The target is a PPOX class probable F420-dependent enzyme from Solirubrobacter pauli.

Target sequence: MPIVQRLSELPAWGAELLETAPVAHLALLDEGGHPRVQPVTFALLADTLVTAIDAKPKQATPARIKRLQQDPRATLTVDRYADDWTRLAWVQVLATATVGELGDAARTALQAKYPQYATTPLTGPLITLSPLRVLCWRASG

Starting binder sequence: GELLGLSDEELKKAARRFFQRLFRKVADEKLVSALGKFLDYVLNGGKTEFDQSEVTPDLDDPAQREAYEQYLAYAADFEAWKAAQ

The two are predicted to dock like this:
Amino acid sequence: MPIVQRLSELPAWGAELLETAPVAHLALLDEGGHPRVQPVTFALLADTLVTAIDAKPKQATPARIKRLQQDPRATLTVDRYADDWTRLAWVQVLATATVGELGDAARTALQAKYPQYATTPLTGPLITLSPLRVLCWRASG
Amino acid sequence: GELLGLSDEELKKAARRFFQRLFRKVADEKLVSALGKFLDYVLNGGKTEFDQSEVTPDLDDPAQREAYEQYLAYAADFEAWKAAQ
């Protein structure tokens, strides 16, 4: 099972899985240290992964932001499931997450991946995942 | 040349994949934003306007130089596709 430290070091099939997967699962730690996992959209931007929180104006701070303020550790995973188990694959990204404003580059990367953002607002804030370790595996070797 | 013969839908899917791969190499705000506007131009079949002078890479940055060279080649392929329609 390959382990790399940068997204640019992934084998082509692992990078392709991140590029094409429509959904990732993002794991954060809550205040008590319990893992919380939610589906997210995401895009690659250089050696980072970006995902946007759709925070509404005048709402309380989203739970994901509060969790990252207390513990910036985050894990993102994508997978391919098929009934033919020789086609199984996954990528796991262990990262440090930061929260910031949704800039033009991250917006562009998300819009390139998801045509749905032509009509669905992208407001932010942005979560940026900076990888520490990236693990990937596929059944076909 | 690899765009010739593609339908509109195939072209749009190929364009999105090409730019996703390009954005794996660069994160510069101005360059990525300009490349995004070019992608919008491609997704509209080249029927809108695009100002190529907005794509201004830092050529002293090898990653931006490579991304710019790939953009230029893609833009030429897209114009060939557009002309064949």

Every structure and binding effect described here comes from computation, not from measurement.

The first variant puts lysine in place of the binder's Arg16 and phenylalanine in place of its Leu39. Arg16 hydrogen-bonds to the target's backbone at Gln111 and Ala112 and rests against Pro115, while Leu39 lies against Ala112. Computed against the starting design, our first template, the pair is strongly negative for binding. No reliable bound structure emerges. Lysine may be unable to reproduce arginine's spread of hydrogen bonds, or the ring may crowd Ala112.

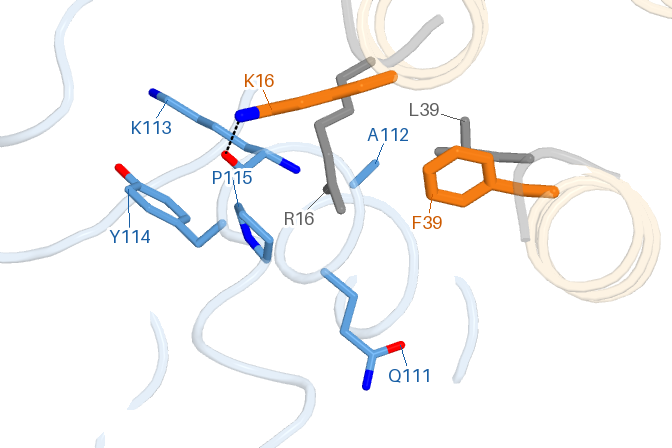
Lysine for Arg16 and phenylalanine for Leu39 near target residues Gln111 to Pro115, with old side chains gray, new ones orange and the target's residues blue. Each close-up shows one of several predicted models, with close polar atoms joined by dashes; a bond that most other predictions lack is treated as absent in the text.

Next come glutamine in place of Glu29 and tryptophan in place of Leu39, the neighbor of the target's Ala112. Glu29 hydrogen-bonds to the target's backbone at Asp104 and Ala105. As a variant of the template, this is a much weaker predicted binder, with no settled position on the target. Backbone NH groups at the start of a helix generally welcome a negative charge, which glutamine lacks, and tryptophan may also be too bulky.

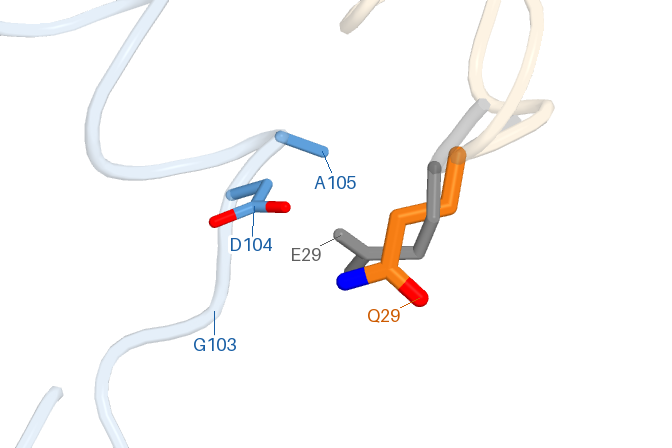
Glutamine for Glu29, with the target's Gly103, Asp104 and Ala105.

Three substitutions arrive together: serine in place of Arg21, leucine in place of Val26 and leucine in place of Ser33. Arg21 forms a salt bridge with the target's Glu19. Val26 only grazes the target's Leu45 and Ala46, as Ser33 does its Asp104 and Thr108. Taken on its own, this set appears binding-neutral in the prediction, and the template stays.

The bridge from position 21 goes, along with Glu29's hydrogen bonds and the contact of the binder's Ala27 with the target's Leu45. In exchange, Leu33 meets the target's Asp104, Arg17 pairs with its Glu16, and the binder's backbone bonds to that of Ala46 and Asp47. Gains and losses seem to cancel.

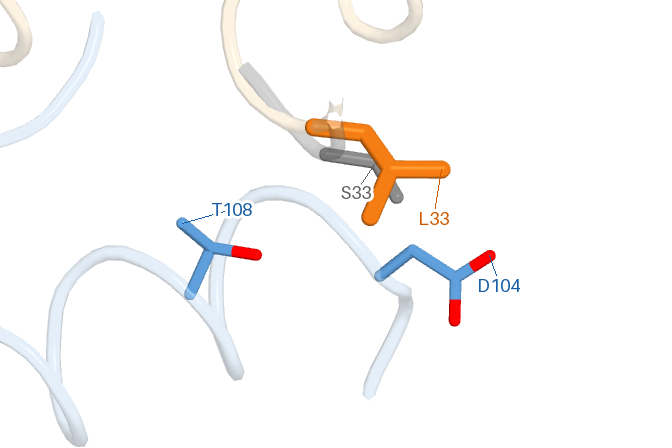
Leucine for Ser33, with the target's Asp104 and Thr108.

Another variant has lysine in place of Glu29 and glutamate in place of Ser33, both of which sit by the target's Asp104. Under these substitutions, the interface is expected to become much weaker. Lys29 still touches the target's Ala105 but makes none of the backbone hydrogen bonds, and Glu33 brings a negative charge close to Asp104. Arg17 gains a salt bridge, while Arg21 loses its own and Ala27 leaves the target's Leu45. Charges poorly matched to this patch are the likely problem.

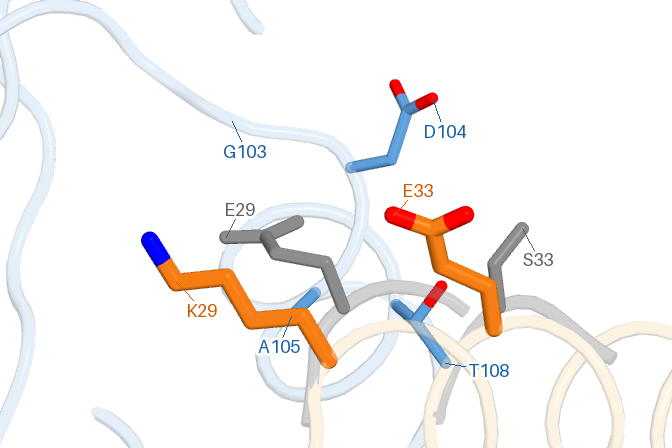
Lysine for Glu29 and glutamate for Ser33, with the target's Gly103, Asp104, Ala105 and Thr108.

Now tryptophan goes in place of Phe23 and isoleucine in place of Leu39. Phe23 nestles against the target's Thr108, Ala109 and Ala112, and its backbone bonds to that of Ala46. Leu39 shares the Ala112 contact. Put simply, the pair is predicted to make the binder stick far less tightly. The complex cannot be modelled with confidence. Both replacements are hydrophobic, which suggests that shape matters on this surface of small side chains.

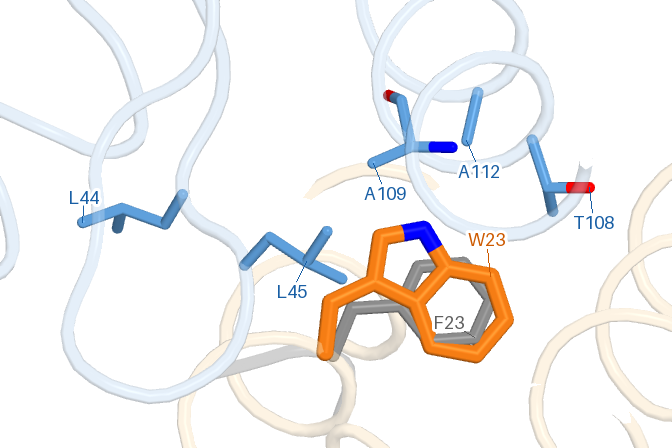
Tryptophan for Phe23, with the target's Leu44, Leu45, Thr108, Ala109 and Ala112.

The next variant takes lysine in place of Arg17, alanine in place of Ser33 and serine in place of Leu39. Arg17 has no lasting target contact, Ser33 a marginal one, and Leu39 covers the target's Ala112. The computed effect against the template is strongly negative, and no dependable binding arrangement appears. Losing leucine's hydrophobic cover is a plausible cause, though the other substitutions cannot be excluded.

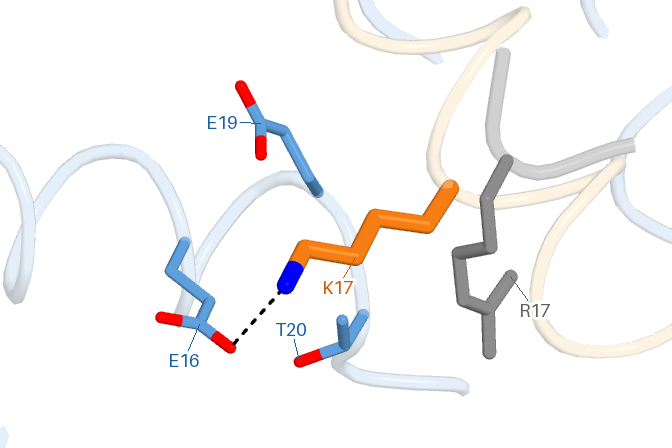
Lysine for Arg17, with the target's Glu16, Glu19 and Thr20.

Methionine in place of Arg24 is paired with tyrosine in place of Ala27. The old residues rest on the target's strand, at Leu44 and Leu45 respectively. As a variant of the template, this is predicted to bind much more weakly. Met24 touches the target's Leu44 and Glu19, and Tyr27 sits on Ala46 instead of Leu45. Removing a positive charge near Glu19 may be costly, or the binder's loop may have no use for a large ring.

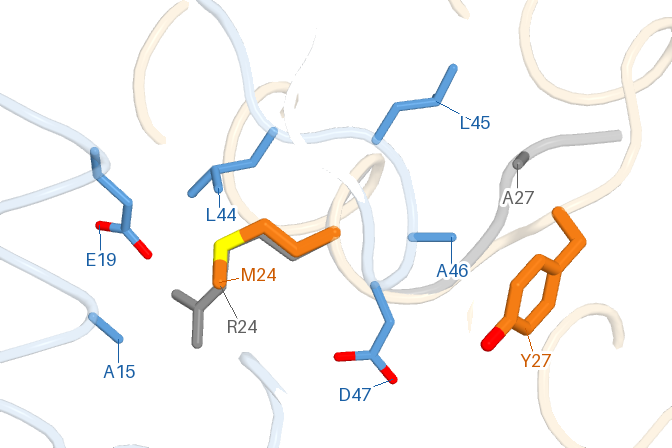
Methionine for Arg24 and tyrosine for Ala27, with the target's Glu19 and Leu44 to Asp47.

Serine in place of Ala34 comes with arginine in place of Lys82, in the binder's second and third helices. Neither old residue keeps any contact with the target. Taken on its own, the pair appears to favor binding in the prediction, and it becomes the template. The new side chains also stay clear of the target, so their contacts do not explain the gain. In this template's model, Arg24 holds the salt bridge to the target's Glu19, and Arg21 only brushes that residue.

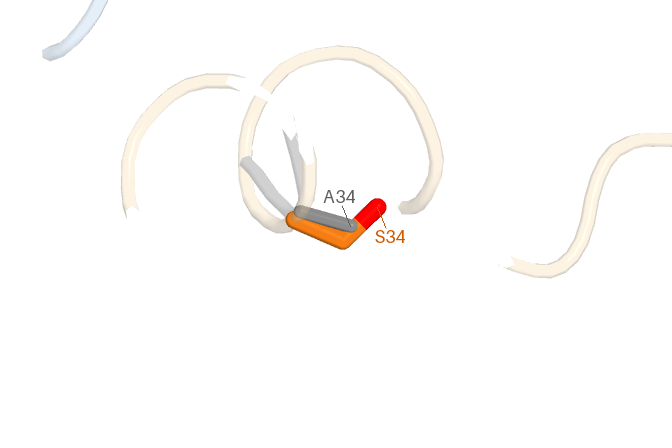
Serine for Ala34, with no target residue close enough to draw.

On this template, tyrosine goes in place of Arg24 and isoleucine in place of Val26. Arg24 engages the target's Glu19 and Leu44, while Val26 skims Leu45 and Ala46. Under these substitutions, the modelled interface becomes much weaker. Tyr24 keeps the Leu44 contact and hydrogen-bonds to the target's backbone at Leu7 and Ser8, and Ile26 remains peripheral. The salt bridge is gone, however, as are Gln20's hydrogen bond and Ala27's contact. As with methionine, an uncharged residue 24 seems a poor trade despite its new contacts.

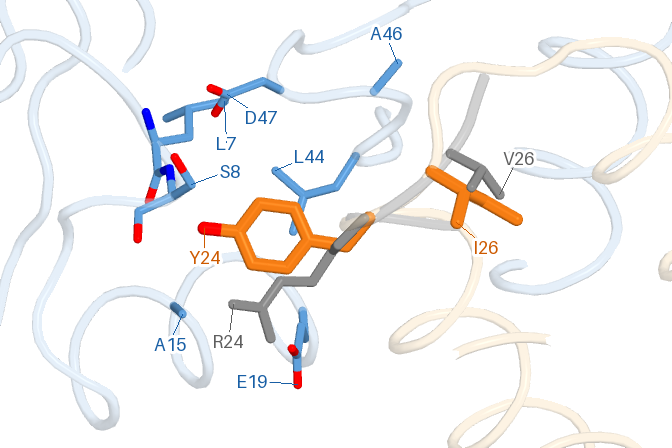
Tyrosine for Arg24 and isoleucine for Val26, with the target's Leu7, Ser8, Glu19, Leu44 and Ala46.

Two conservative substitutions follow: lysine in place of Arg17, which now brushes the target's Glu19 and Thr20, and isoleucine in place of Val32, which lies against its Ala105 and Thr108. Put simply, the binder is expected to stick far less tightly. Lys17 has no stable contact, while Ile32 keeps valine's partners. Elsewhere Phe23 loses the target's Ala109, Ala27 loses Leu45 and Gln20 loses its hydrogen bond. The extra carbon at position 32 may nudge the binder out of its seat.

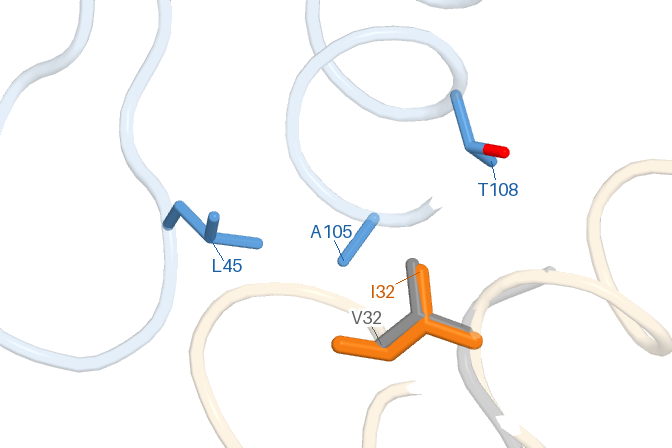
Isoleucine for Val32, with the target's Leu45, Ala105 and Thr108.

Glutamate is then tried in place of Arg21, Arg24 and Ala27 at once. The arginines face the target's Glu19, with Arg24 forming the salt bridge, and Ala27 touches its Leu45. Computed against the template, the trio is strongly negative for binding and yields no trustworthy complex. Repulsion is the likely reason, since the target already presents Glu19 and Asp47 here.

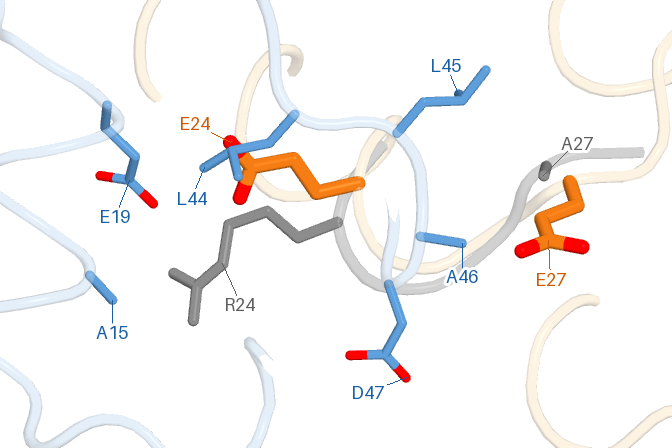
Glutamates for Arg24 and Ala27, laid onto the template's pose, with the target's Glu19 and Leu44 to Asp47.

Another variant combines methionine in place of Arg17, isoleucine in place of Phe23 and glutamate in place of Val32. Arg17 is at the fringe, whereas Phe23 and Val32 together cover the target's helix from Ala105 to Ala112. This version of the template is a far weaker predicted binder, and its placement is uncertain. Isoleucine probably cannot fill the ring's space, and glutamate would push a charge into a largely nonpolar contact.

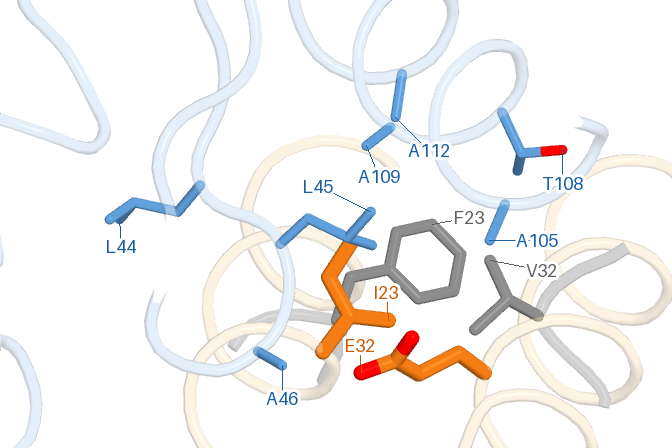
Isoleucine for Phe23 and glutamate for Val32, with the target's Leu45, Ala105, Thr108, Ala109 and Ala112.

Arginine in place of Gln20 comes with threonine in place of Val26. Gln20 hydrogen-bonds to the backbone of the target's Glu19 and leans on its Ala112 and Lys113, while Val26 has only glancing contacts. Taken on its own, the pair appears to disfavor binding heavily, with no convincing bound model. Arginine may be too long for this site, or unwelcome beside the positive Lys113.

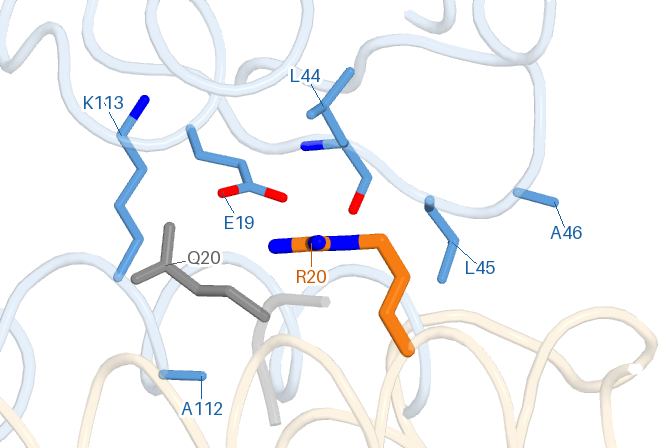
Arginine for Gln20, laid onto the template's pose, with the target's Glu19, Leu44, Ala112 and Lys113.

Next, aspartate goes in place of Gln20, between the target's Glu19 and Lys113, and lysine in place of Ser33, at the edge of its Asp104. Under these substitutions, the interface is predicted to become much weaker, and the binder finds no clear position. Aspartate is shorter than glutamine and brings a negative charge near Glu19. Position 20 may prefer a neutral side chain, though Lys33 could share the blame.

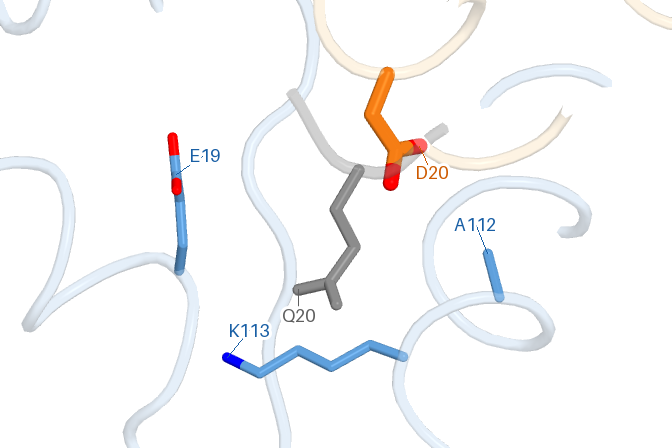
Aspartate for Gln20, with the target's Glu19, Ala112 and Lys113.

Threonine in place of Val26 returns, now with lysine in place of Thr56 and arginine in place of Ala73. Of the old residues, only Val26 reaches the target, grazing Leu45 and Ala46. Put simply, the trio makes the binder stick more tightly in the prediction, and all three pass into the template.

Thr26 makes the same faint contacts, the other two make none that last, and Gln20 loses its hydrogen bond, so the contacts leave the gain unexplained. Since Thr26 is tolerated here, Arg20 looks the likelier culprit in their earlier pairing.

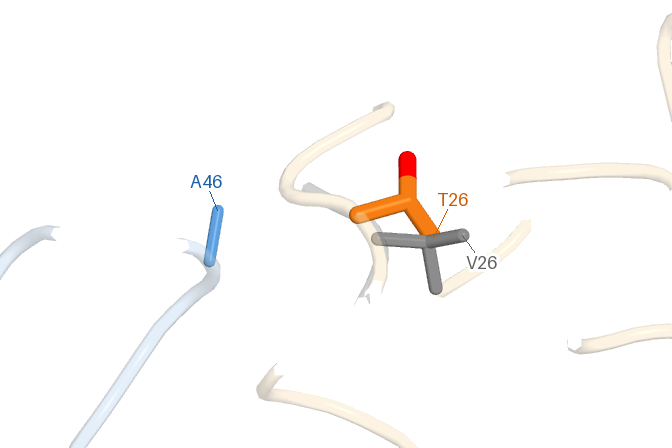
Threonine for Val26, with the target's Ala46.

The following variant has leucine in place of Arg16 and glutamine in place of Arg17. Arg16 bonds to the target's backbone at Gln111 and Ala112, and Arg17 now rests on its Thr20. Computed against the template, the outcome is strongly negative for binding. Leu16 lies against the target's Ala112 and Pro115 but its side chain cannot hydrogen-bond. Gln17 hardly reaches Thr20, and Gln20 slips off Ala112. Hydrophobic contact seems unable to replace what the arginines supply.

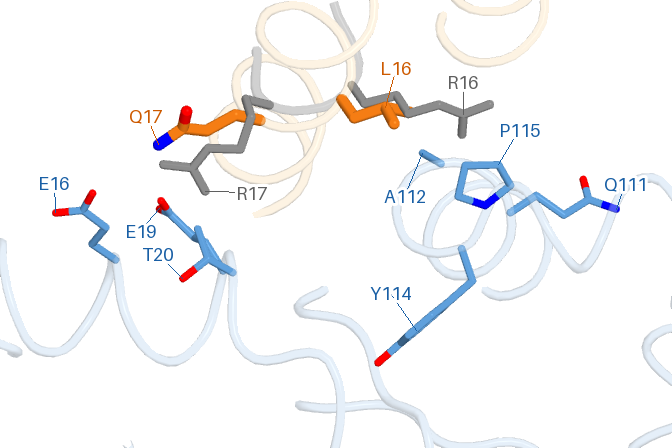
Leucine for Arg16 and glutamine for Arg17, with the target's Glu16, Thr20, Gln111, Ala112 and Pro115.

Valine in place of Leu22 is joined by methionine in place of Gln70. These positions, in the binder's first and third helices, have no persistent target contact. As a variant of the template, this is a stronger predicted binder, and both substitutions are kept. Neither new residue engages the target, and Gln20 loses its contact with the target's Ala112. An effect on the binder's own packing is possible, but the interface offers no explanation.

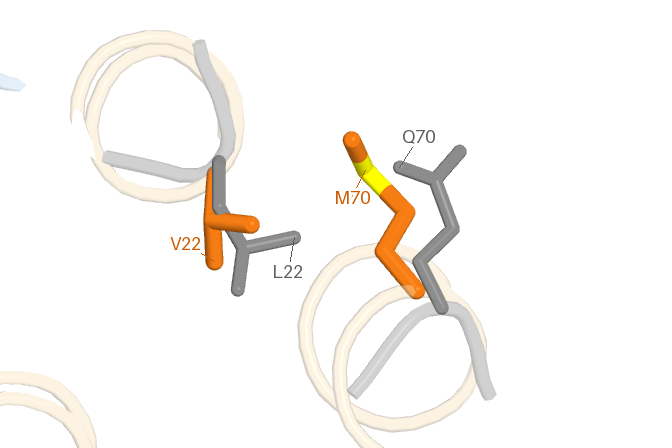
Valine for Leu22 and methionine for Gln70, with no target residue close enough to draw.

Then come alanine in place of Phe23, glycine in place of Ala27 and glutamate in place of Val32. The old side chains cover the target's Leu45, Ala105, Thr108, Ala109 and Ala112. Taken on its own, this set appears to disfavor binding severely, and the prediction gives no credible complex. It probably hollows out the hydrophobic center of the interface while adding a charge to it.

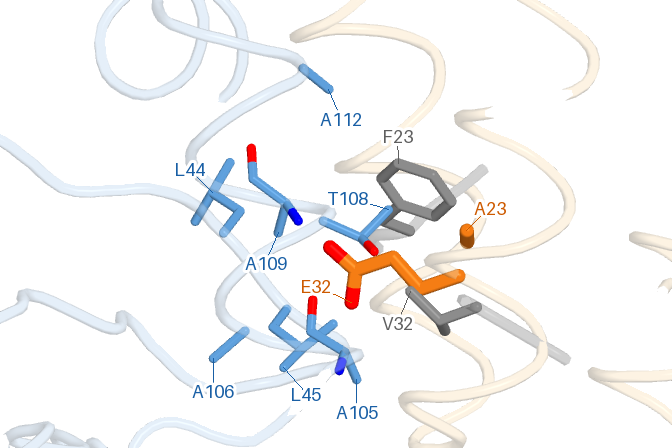
Alanine for Phe23 and glutamate for Val32, laid onto the template's pose, with the target's Leu45, Ala105, Thr108, Ala109 and Ala112.

The best design is therefore the template carrying Val22, Thr26, Ser34, Lys56, Met70, Arg73 and Arg82. It is predicted to bind far better than the starting design, with a confidently modelled interface.

Final binder sequence: GELLGLSDEELKKAARRFFQRVFRKTADEKLVSSLGKFLDYVLNGGKTEFDQSEVKPDLDDPAQREAYEMYLRYAADFEAWRAAQ

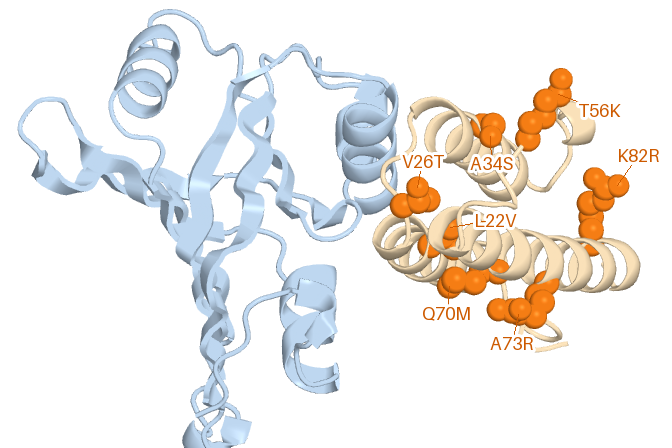
The whole final complex, with the target pale blue, the binder pale orange and the side chains that differ from the start as orange spheres.

The predictions favor preserving the original interface side chains, since all the gains come from positions with little or no target contact. Substitutions always come in groups, so each position's preference is an inference. At the center, the target's helix from Ala105 to Ala112 suits closely fitted hydrophobic residues: phenylalanine at binder position 23, valine at 32 and leucine at 39. A small alanine at 27 suits the target's Leu45.

Around that center, the models favor arginine at 16 for the target's backbone at Gln111 and Ala112, arginines at 17 and 24 for its Glu16 and Glu19, and neutral glutamine at 20 beside its Lys113. Glutamate at 29 suits the backbone at Asp104 and Ala105, although those bonds and Arg21's charge can be given up when other contacts compensate. The predictions argue against resizing the central hydrophobic residues, charging position 20 or 32, removing the positive charge at 24, and placing acidic side chains next to the target's Glu19 or Asp104.